User: A histidine from the HExxH motif of an ImmA/IrrE family metallo-endopeptidase lies in the site this antibody Fv is modelled against.

The target: MDIRVNDILWHIQFKKPISSELKRSDGTISLGVTDNTTKTVTIADNVSDYMTDKILCHELVHVYSFSYGCDIDIETEEIIADFMSLYGRNIVYTADKIFDLLEQKYG

The starting Fv: VH: EVQLVQSGAEVKKPGESLKISCQAFGYISDVYIIEWIRQMPGQGLEWIGLIFPADSNTNYNENFKGQATLSADKSSSTAYLQWSSLKASDTAMYFCARLMLEHFNFIAPEYWGQGTMVTVSS VL: DVVMTQTPLSLPVTPGEPASISCTSGQSLLDSDGKIVVHWYLQKPGQSPKLLIYKTSERASGVPDRFSGSGSGTDFTLKISRVEAEDVGVYFCSQRYDFRLTFGQGTKLEIK

Folding the sequences together gives this model.
Amino acid sequence: MDIRVNDILWHIQFKKPISSELKRSDGTISLGVTDNTTKTVTIADNVSDYMTDKILCHELVHVYSFSYGCDIDIETEEIIADFMSLYGRNIVYTADKIFDLLEQKYG
Amino acid sequence: EVQLVQSGAEVKKPGESLKISCQAFGYISDVYIIEWIRQMPGQGLEWIGLIFPADSNTNYNENFKGQATLSADKSSSTAYLQWSSLKASDTAMYFCARLMLEHFNFIAPEYWGQGTMVTVSS
Amino acid sequence: DVVMTQTPLSLPVTPGEPASISCTSGQSLLDSDGKIVVHWYLQKPGQSPKLLIYKTSERASGVPDRFSGSGSGTDFTLKISRVEAEDVGVYFCSQRYDFRLTFGQGTKLEIK
Repeated sequence: MDIRVNDILWHIQFKKPISSELKRSDGTISLGVTDNTTKTVTIADNVSDYMTDKILCHELVHVYSFSYGCDIDIETEEIIADFMSLYGRNIVYTADKIFDLLEQKYG
Repeated sequence: EVQLVQSGAEVKKPGESLKISCQAFGYISDVYIIEWIRQMPGQGLEWIGLIFPADSNTNYNENFKGQATLSADKSSSTAYLQWSSLKASDTAMYFCARLMLEHFNFIAPEYWGQGTMVTVSS
Repeated sequence: DVVMTQTPLSLPVTPGEPASISCTSGQSLLDSDGKIVVHWYLQKPGQSPKLLIYKTSERASGVPDRFSGSGSGTDFTLKISRVEAEDVGVYFCSQRYDFRLTFGQGTKLEIK
């Protein structure tokens, strides 16, 4: 599955947890990995749609950071990615709801 | 702080079943993993499996498939270990633990429950 | 399953002296792309295991700096620079392979 972010082509794939793409350089196993060299996001294929959504939101923070050259230090970016995995969709939804209410009130 | 509180000790006969609980306190995140480990008397630690309570997805040690069943109740923050057809060799302390999950990287069990002693004797 | 081998199995020490525990993984490095991490636990008498060191060398929260971990390849070491009476218990190494967690057989540290 391919997507474009800031005109950069990214490949999203699902692989078994034992796949080398899901092993990190520090030796730990991950449920999601973003590789900027290959422009590939790999997600474990053994989790529910609920967990897949959380992992994907986490990895897409890395995709956007790389694609826009944000140059965020890795510890900070991981914190942002974890936060966005839990709350990111709801934050955007809440903003949209507030704008709908503003249009009703003043429109 | 995170605290895991397990159900009390049990005495069973061979062939009976077991269900022990592990309730999490002080934990808020919807994304966490509970692992189950047992320790036979005077012996080392043996991993049973893990569960994602949010969606009840599980992963088992193959040695215990068909015997151990992991489940969770999201509303009460409680995970369960069920064991069918107990044998005397299943006499052990059974622990639950929360996995240290760093950015969806599997690290190690960090917070452990106090353990549930299960004695199986005829 | 990956076999984790600890040495020694029994470690009597004099208070104030250093102690060292070794852990060897039976995992093939060909399968792991050459990197394995190990975690260390202390189980004090009558207690649950407590995490001391994770990812080979990182101290868990609240763990004194007299505990240190190191290693590479398949060979790993836990060191206690100055043993105290509160350090008595059984030490376990562990690693994860393919989501499965395995433990060494344990090292009992005792005060002489």

How should I read the comparisons?

Advisor: Structures and binding outcomes alike are computed, plausible guesses rather than measurements. Each design modifies the incumbent, the best so far. Numbering is sequential along each chain, and antibody residues are marked heavy or light.

User: Is heavy Asn57Gly + light Lys35Asn worse at binding than the starting design?

Advisor: No, it is predicted to be equivalent, so the start remains the incumbent. Heavy position 57, in CDR-H2, gives up its hydrogen bond to the target's Asn46 backbone. Light position 35, in CDR-L1, goes from resting on target Asp26 and Gly27 to grazing Gly27. Both contacts appear dispensable.

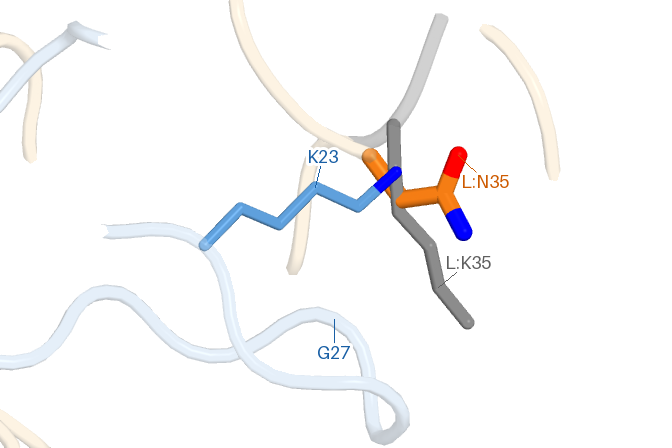
Light Lys35Asn near target Lys23 and Gly27, with the old binder overlaid on the new pose: old side chain gray, new orange, target residues blue. Dashes in these pictures mark polar contacts in a single prediction; the text counts only contacts that most of the models share.

User: Quick check on heavy Ile107His + light Lys55Ser: gain, loss, or wash?

Advisor: A predicted wash, so neither is kept. Heavy His107, in CDR-H3, lies against target Thr28 as isoleucine does. Light position 55, in CDR-L2, trades a salt bridge with target Asp26 for a hydrogen bond to Thr28, suggesting that the charge pair is not essential.

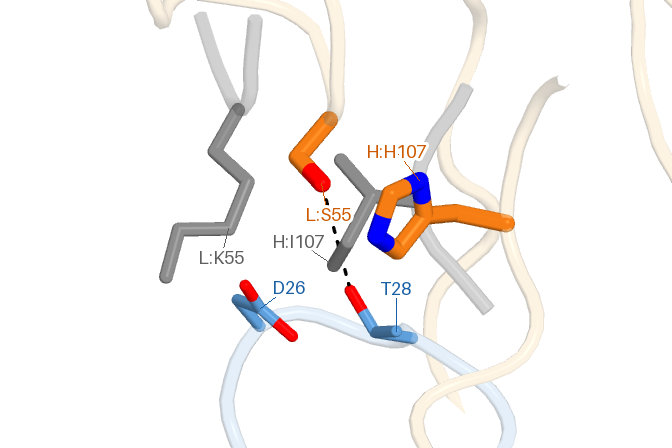
Light Lys55Ser and heavy Ile107His with target Asp26 and Thr28.

User: Is binding diminished with heavy Asn105Thr + light Val37Ala?

Advisor: No, predicted binding is enhanced, and this becomes the incumbent. Heavy Thr105, in CDR-H3, keeps the hydrogen bond to target Ser30 and now nestles against that residue instead of Arg24. Light Ala37 still meets target Gly27. Nearby, light Asp33 gains a salt bridge to target Lys23, while light Lys55 loses its own. Smaller side chains may let this target loop settle better, but neither substitution can be credited alone.

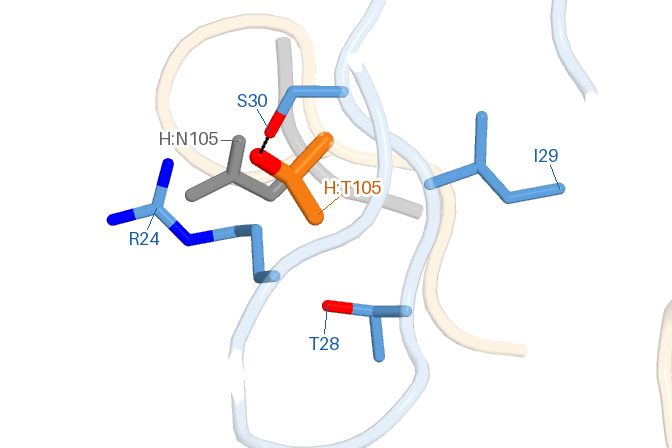
Heavy Asn105Thr with target Arg24, Thr28, Ile29 and Ser30.

User: Does heavy Asn57Met + heavy Thr105Val make the association less stable?

Advisor: No, modelled stability is about the same, and the incumbent stays. Heavy Met57 leans on target Val47 and Ser48, which asparagine only brushes. Heavy Val105 lacks the hydroxyl to bond with target Ser30 but contacts Arg24, Thr28 and Ser30. Extra packing may offset the lost bond.

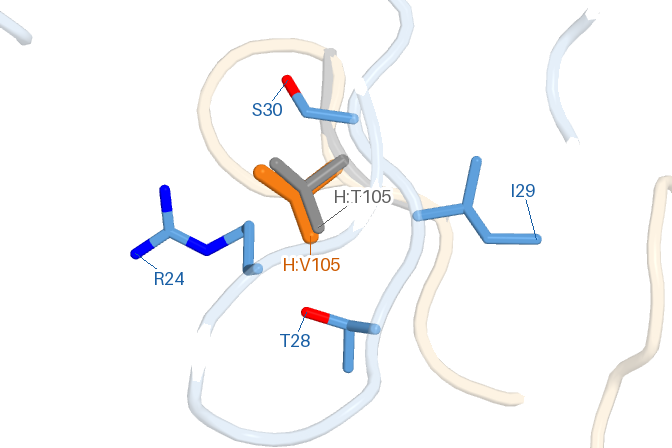
Heavy Thr105Val with target Arg24, Thr28, Ile29 and Ser30.

User: Could heavy His103Asn + light Lys35Tyr cost the binder some grip?

Advisor: Yes, the predicted grip loosens, so both are dropped. Heavy His103, in CDR-H3, sits against target Glu78 and Asp82 and hydrogen-bonds to Asp82. Asparagine keeps Glu78 and touches the motif histidine, His58, but lets go of Asp82. Light Tyr35 exchanges a backbone hydrogen bond with target Lys23 for contact with Ser25, and the light Asp33 salt bridge disappears. Either substitution could be responsible.

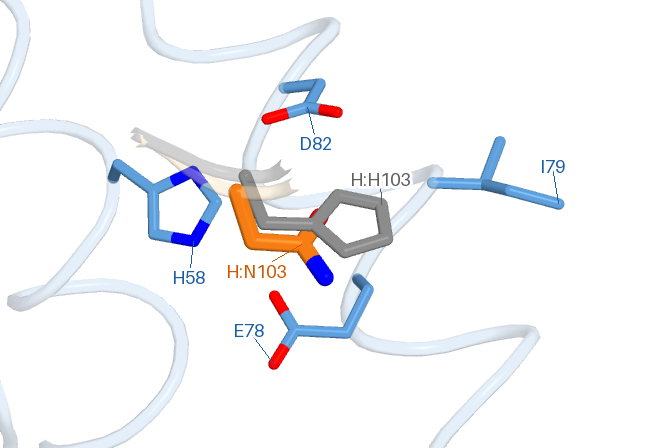
Heavy His103Asn with target His58, Glu78, Ile79 and Asp82.

User: Does heavy Tyr27Ile + heavy Phe104Arg bind worse than the incumbent?

Advisor: Yes, far worse by prediction, and it is discarded. Heavy position 27 loses only a glancing contact with target Tyr87. Heavy Phe104, in CDR-H3, occupies a pocket of target Leu31, Met51, Lys54, Ile55, His58 and Ser85. Arginine gains a hydrogen bond to His58 and a salt bridge to Glu59, but leaves Met51, Lys54 and Ser85, and the pose shifts. Polar bonds probably cannot repay the lost nonpolar fit.

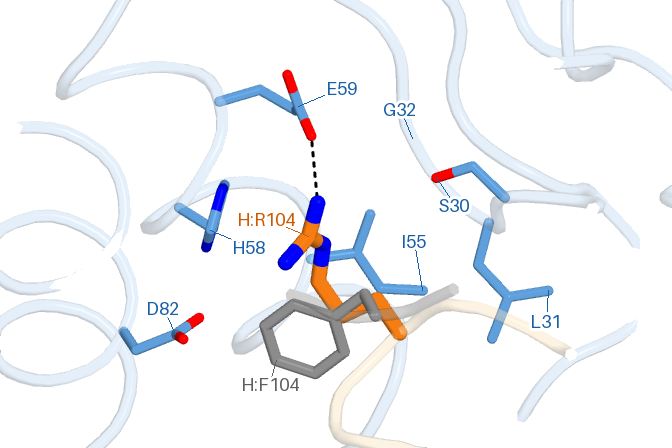
Heavy Phe104Arg with target Leu31, Ile55, His58 and Glu59.

User: Heavy Ala54Asn + heavy Asp55Tyr: gain, loss, or wash?

Advisor: A predicted loss, so the incumbent stands. Both CDR-H2 positions lose their contact with target Tyr50. Heavy Tyr55 still hydrogen-bonds to target Ser48 and adds packing there and on Val47, but the binder repositions, pulling heavy Val31 off target Lys54 and Leu86 and heavy Phe52 off Met51. The larger pair may not fit beside this helix.

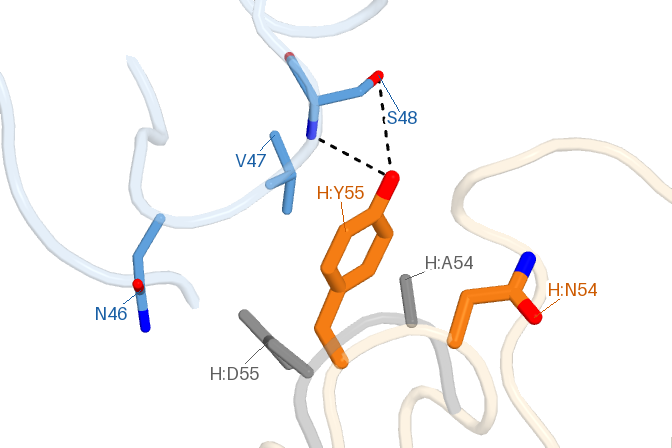
Heavy Asp55Tyr and Ala54Asn near target Asn46, Val47 and Ser48, with the old binder overlaid on the new pose.

User: Is binding diminished with heavy Phe52Tyr + heavy Thr105Asn?

Advisor: No, it is predicted to be undiminished, and the incumbent is retained. Heavy Tyr52 meets target Met51 as phenylalanine does. Heavy Asn105 returns to target Arg24 and keeps the Ser30 hydrogen bond. This reversion suggests that threonine is not essential, nor is the light Asp33 salt bridge, which vanishes here.

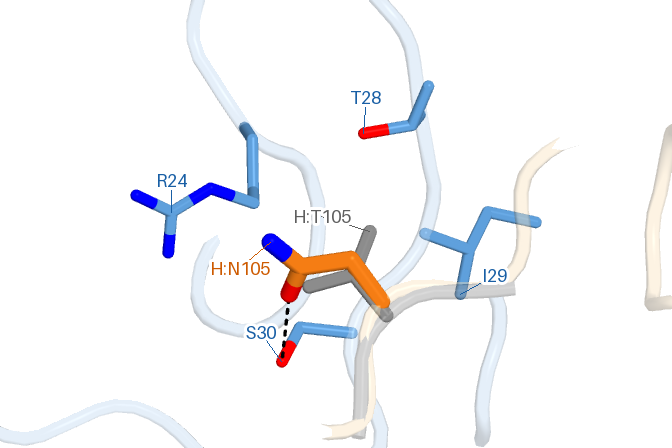
Heavy Thr105Asn with target Arg24, Thr28, Ile29 and Ser30.

User: Does heavy Asp30Phe + heavy Phe104His destabilize the association?

Advisor: Yes, the modelled association is far less stable, and neither is kept. Heavy Phe30, in CDR-H1, turns a marginal position into contact with target Asp82 and Leu86, while neighbouring heavy Val31 loses Lys54 and Leu86. Heavy His104 keeps the backbone hydrogen bond with target Leu31 but, like arginine, misses Met51, Lys54 and Ser85. A smaller, more polar ring probably fills the pocket poorly, though Phe30 may share the blame.

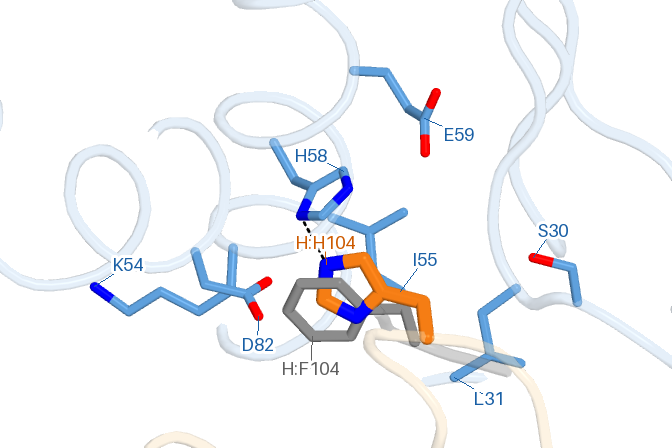
Heavy Phe104His with target Leu31, Lys54, Ile55 and His58.

User: Could heavy His103Asn + heavy Phe106Tyr weaken the grip?

Advisor: Yes, the predicted grip loosens greatly, so the incumbent stays. Heavy Asn103 again loses target Asp82. Heavy Tyr106, in CDR-H3, preserves phenylalanine's backbone hydrogen bond with target Ile29 and its contact with Leu31. An added hydroxyl may be unwelcome beside leucine, but the contacts don't explain so large a drop.

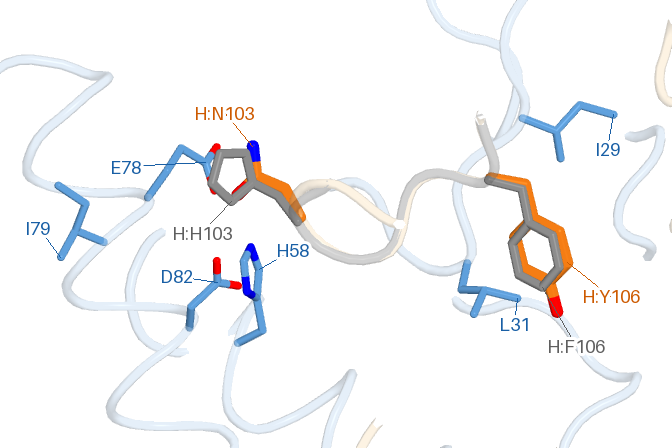
Heavy His103Asn and Phe106Tyr with target Ile29, Leu31, His58, Glu78 and Asp82.

User: Is heavy Phe106Ile + heavy Pro109Leu a worse binder?

Advisor: No, it is predicted to be better and becomes the incumbent. Heavy Ile106 keeps the same hold on target Ile29 and Leu31, and heavy position 109 has no lasting target contact either way. Light Ala37 now reaches target Thr28, and light Asp98 and Phe99 reach Pro17. A more compact hydrophobe or the removal of proline may reseat CDR-H3, but their effects can't be separated.

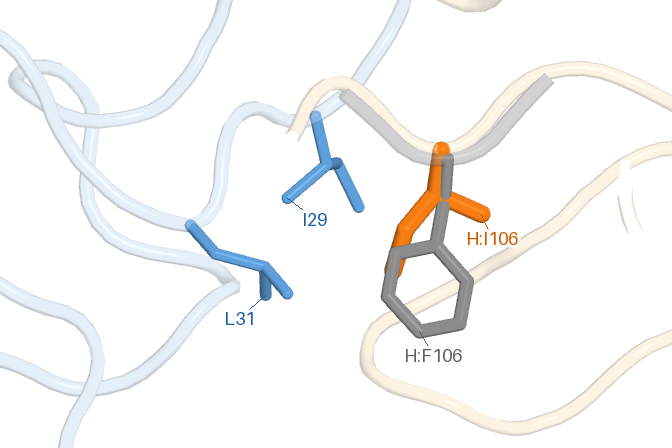
Heavy Phe106Ile with target Ile29 and Leu31.

User: And heavy His103Asn + light Ser32Ile: gain, loss, or wash?

Advisor: A predicted loss, so both are dropped. Light position 32 only skims target Ile18 and Lys23, before and after. Heavy Asn103 does hydrogen-bond to target Asp82 this time, yet lacks histidine's packing against it. That suggests the ring's fit matters beyond the bond.

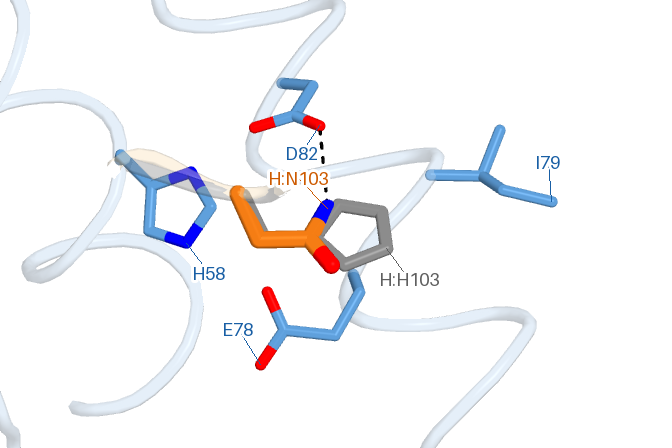
Heavy His103Asn with target His58, Glu78, Ile79 and Asp82.

User: Is binding diminished with heavy Asp55Ser + heavy Ile106Lys?

Advisor: Yes, predicted binding is greatly diminished, and the incumbent stands. No reliable arrangement emerges, so new contacts can't be read. Lysine would put a charge where heavy Ile106 meets target Leu31, and serine might not preserve heavy Asp55's hold on target Ser48 and Tyr50. Either could contribute.

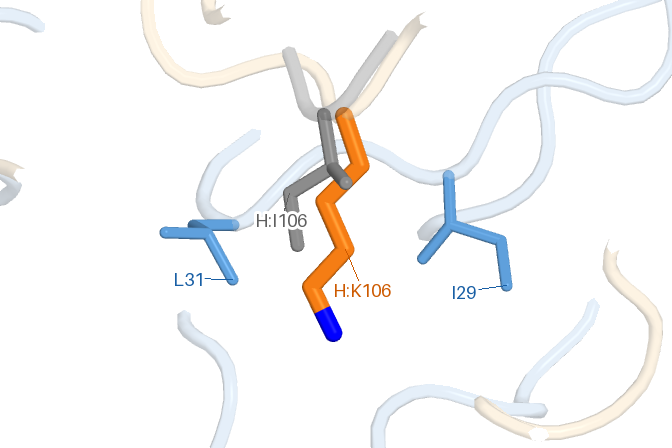
Heavy Ile106Lys with target Ile29 and Leu31.

User: Does heavy His103Arg + light Phe99Val make the association less stable?

Advisor: Yes, modelled stability falls, and neither is adopted. Heavy Arg103 keeps target Glu78 and reaches a salt bridge with Glu75, but abandons Asp82. Light Phe99, in CDR-L3, covers target Pro17, Leu31 and Val47, whereas valine just grazes Pro17 and Asn46. The new charge pair apparently can't cover those losses.

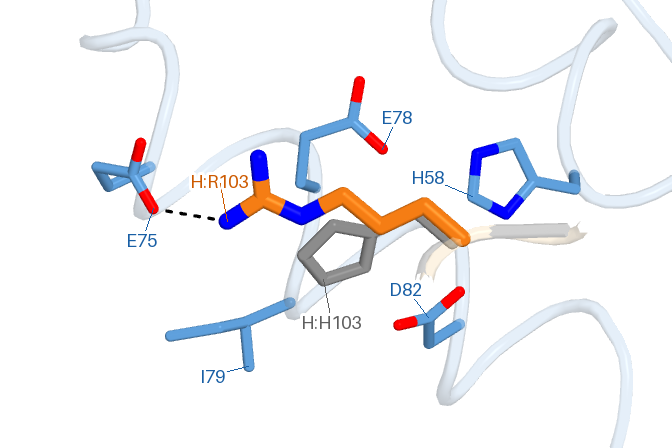
Heavy His103Arg with target His58, Glu75, Glu78 and Asp82.

User: Which design is best overall, and what does this target want?

Advisor: The best carries heavy Asn105Thr + heavy Phe106Ile + heavy Pro109Leu + light Val37Ala. It is predicted to bind far better than the start, with a confidently modelled interface.

Its sequence: VH: EVQLVQSGAEVKKPGESLKISCQAFGYISDVYIIEWIRQMPGQGLEWIGLIFPADSNTNYNENFKGQATLSADKSSSTAYLQWSSLKASDTAMYFCARLMLEHFTIIALEYWGQGTMVTVSS VL: DVVMTQTPLSLPVTPGEPASISCTSGQSLLDSDGKIAVHWYLQKPGQSPKLLIYKTSERASGVPDRFSGSGSGTDFTLKISRVEAEDVGVYFCSQRYDFRLTFGQGTKLEIK

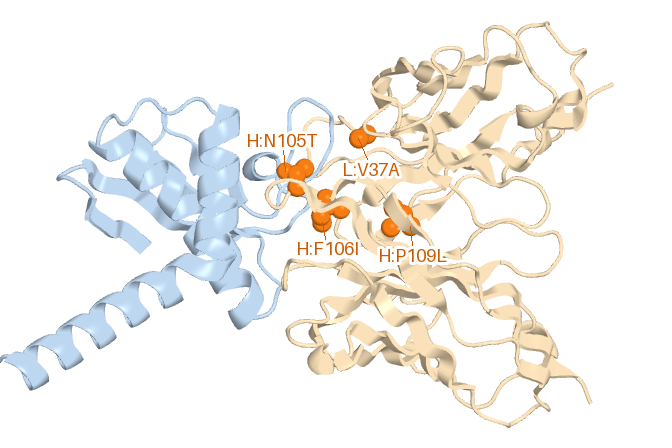
The whole final complex, target pale blue and binder pale orange, with side chains that differ from the start as orange spheres.

Since the substitutions come in pairs, preferences at single positions are inferences. The predictions favor an interface carried by CDR-H3: heavy Phe104 in the pocket around target Ile55 and His58, heavy His103 against target Asp82, and a nonpolar heavy 106, such as isoleucine, on target Leu31. The backbones of heavy 104 and 106 pair with target Leu31 and Ile29.

Around that core, they favor small residues at heavy 54 and 55 beside target Tyr50, a small light 37 against target Gly27, and an aromatic light 99 over target Pro17, Leu31 and Val47. Heavy 57, 105 and 107 and light 55 appear more tolerant. The predictions disfavor polar or charged side chains at heavy 104 and 106, replacing heavy His103, enlarging heavy 54 and 55 together, and trading close packing for a salt bridge.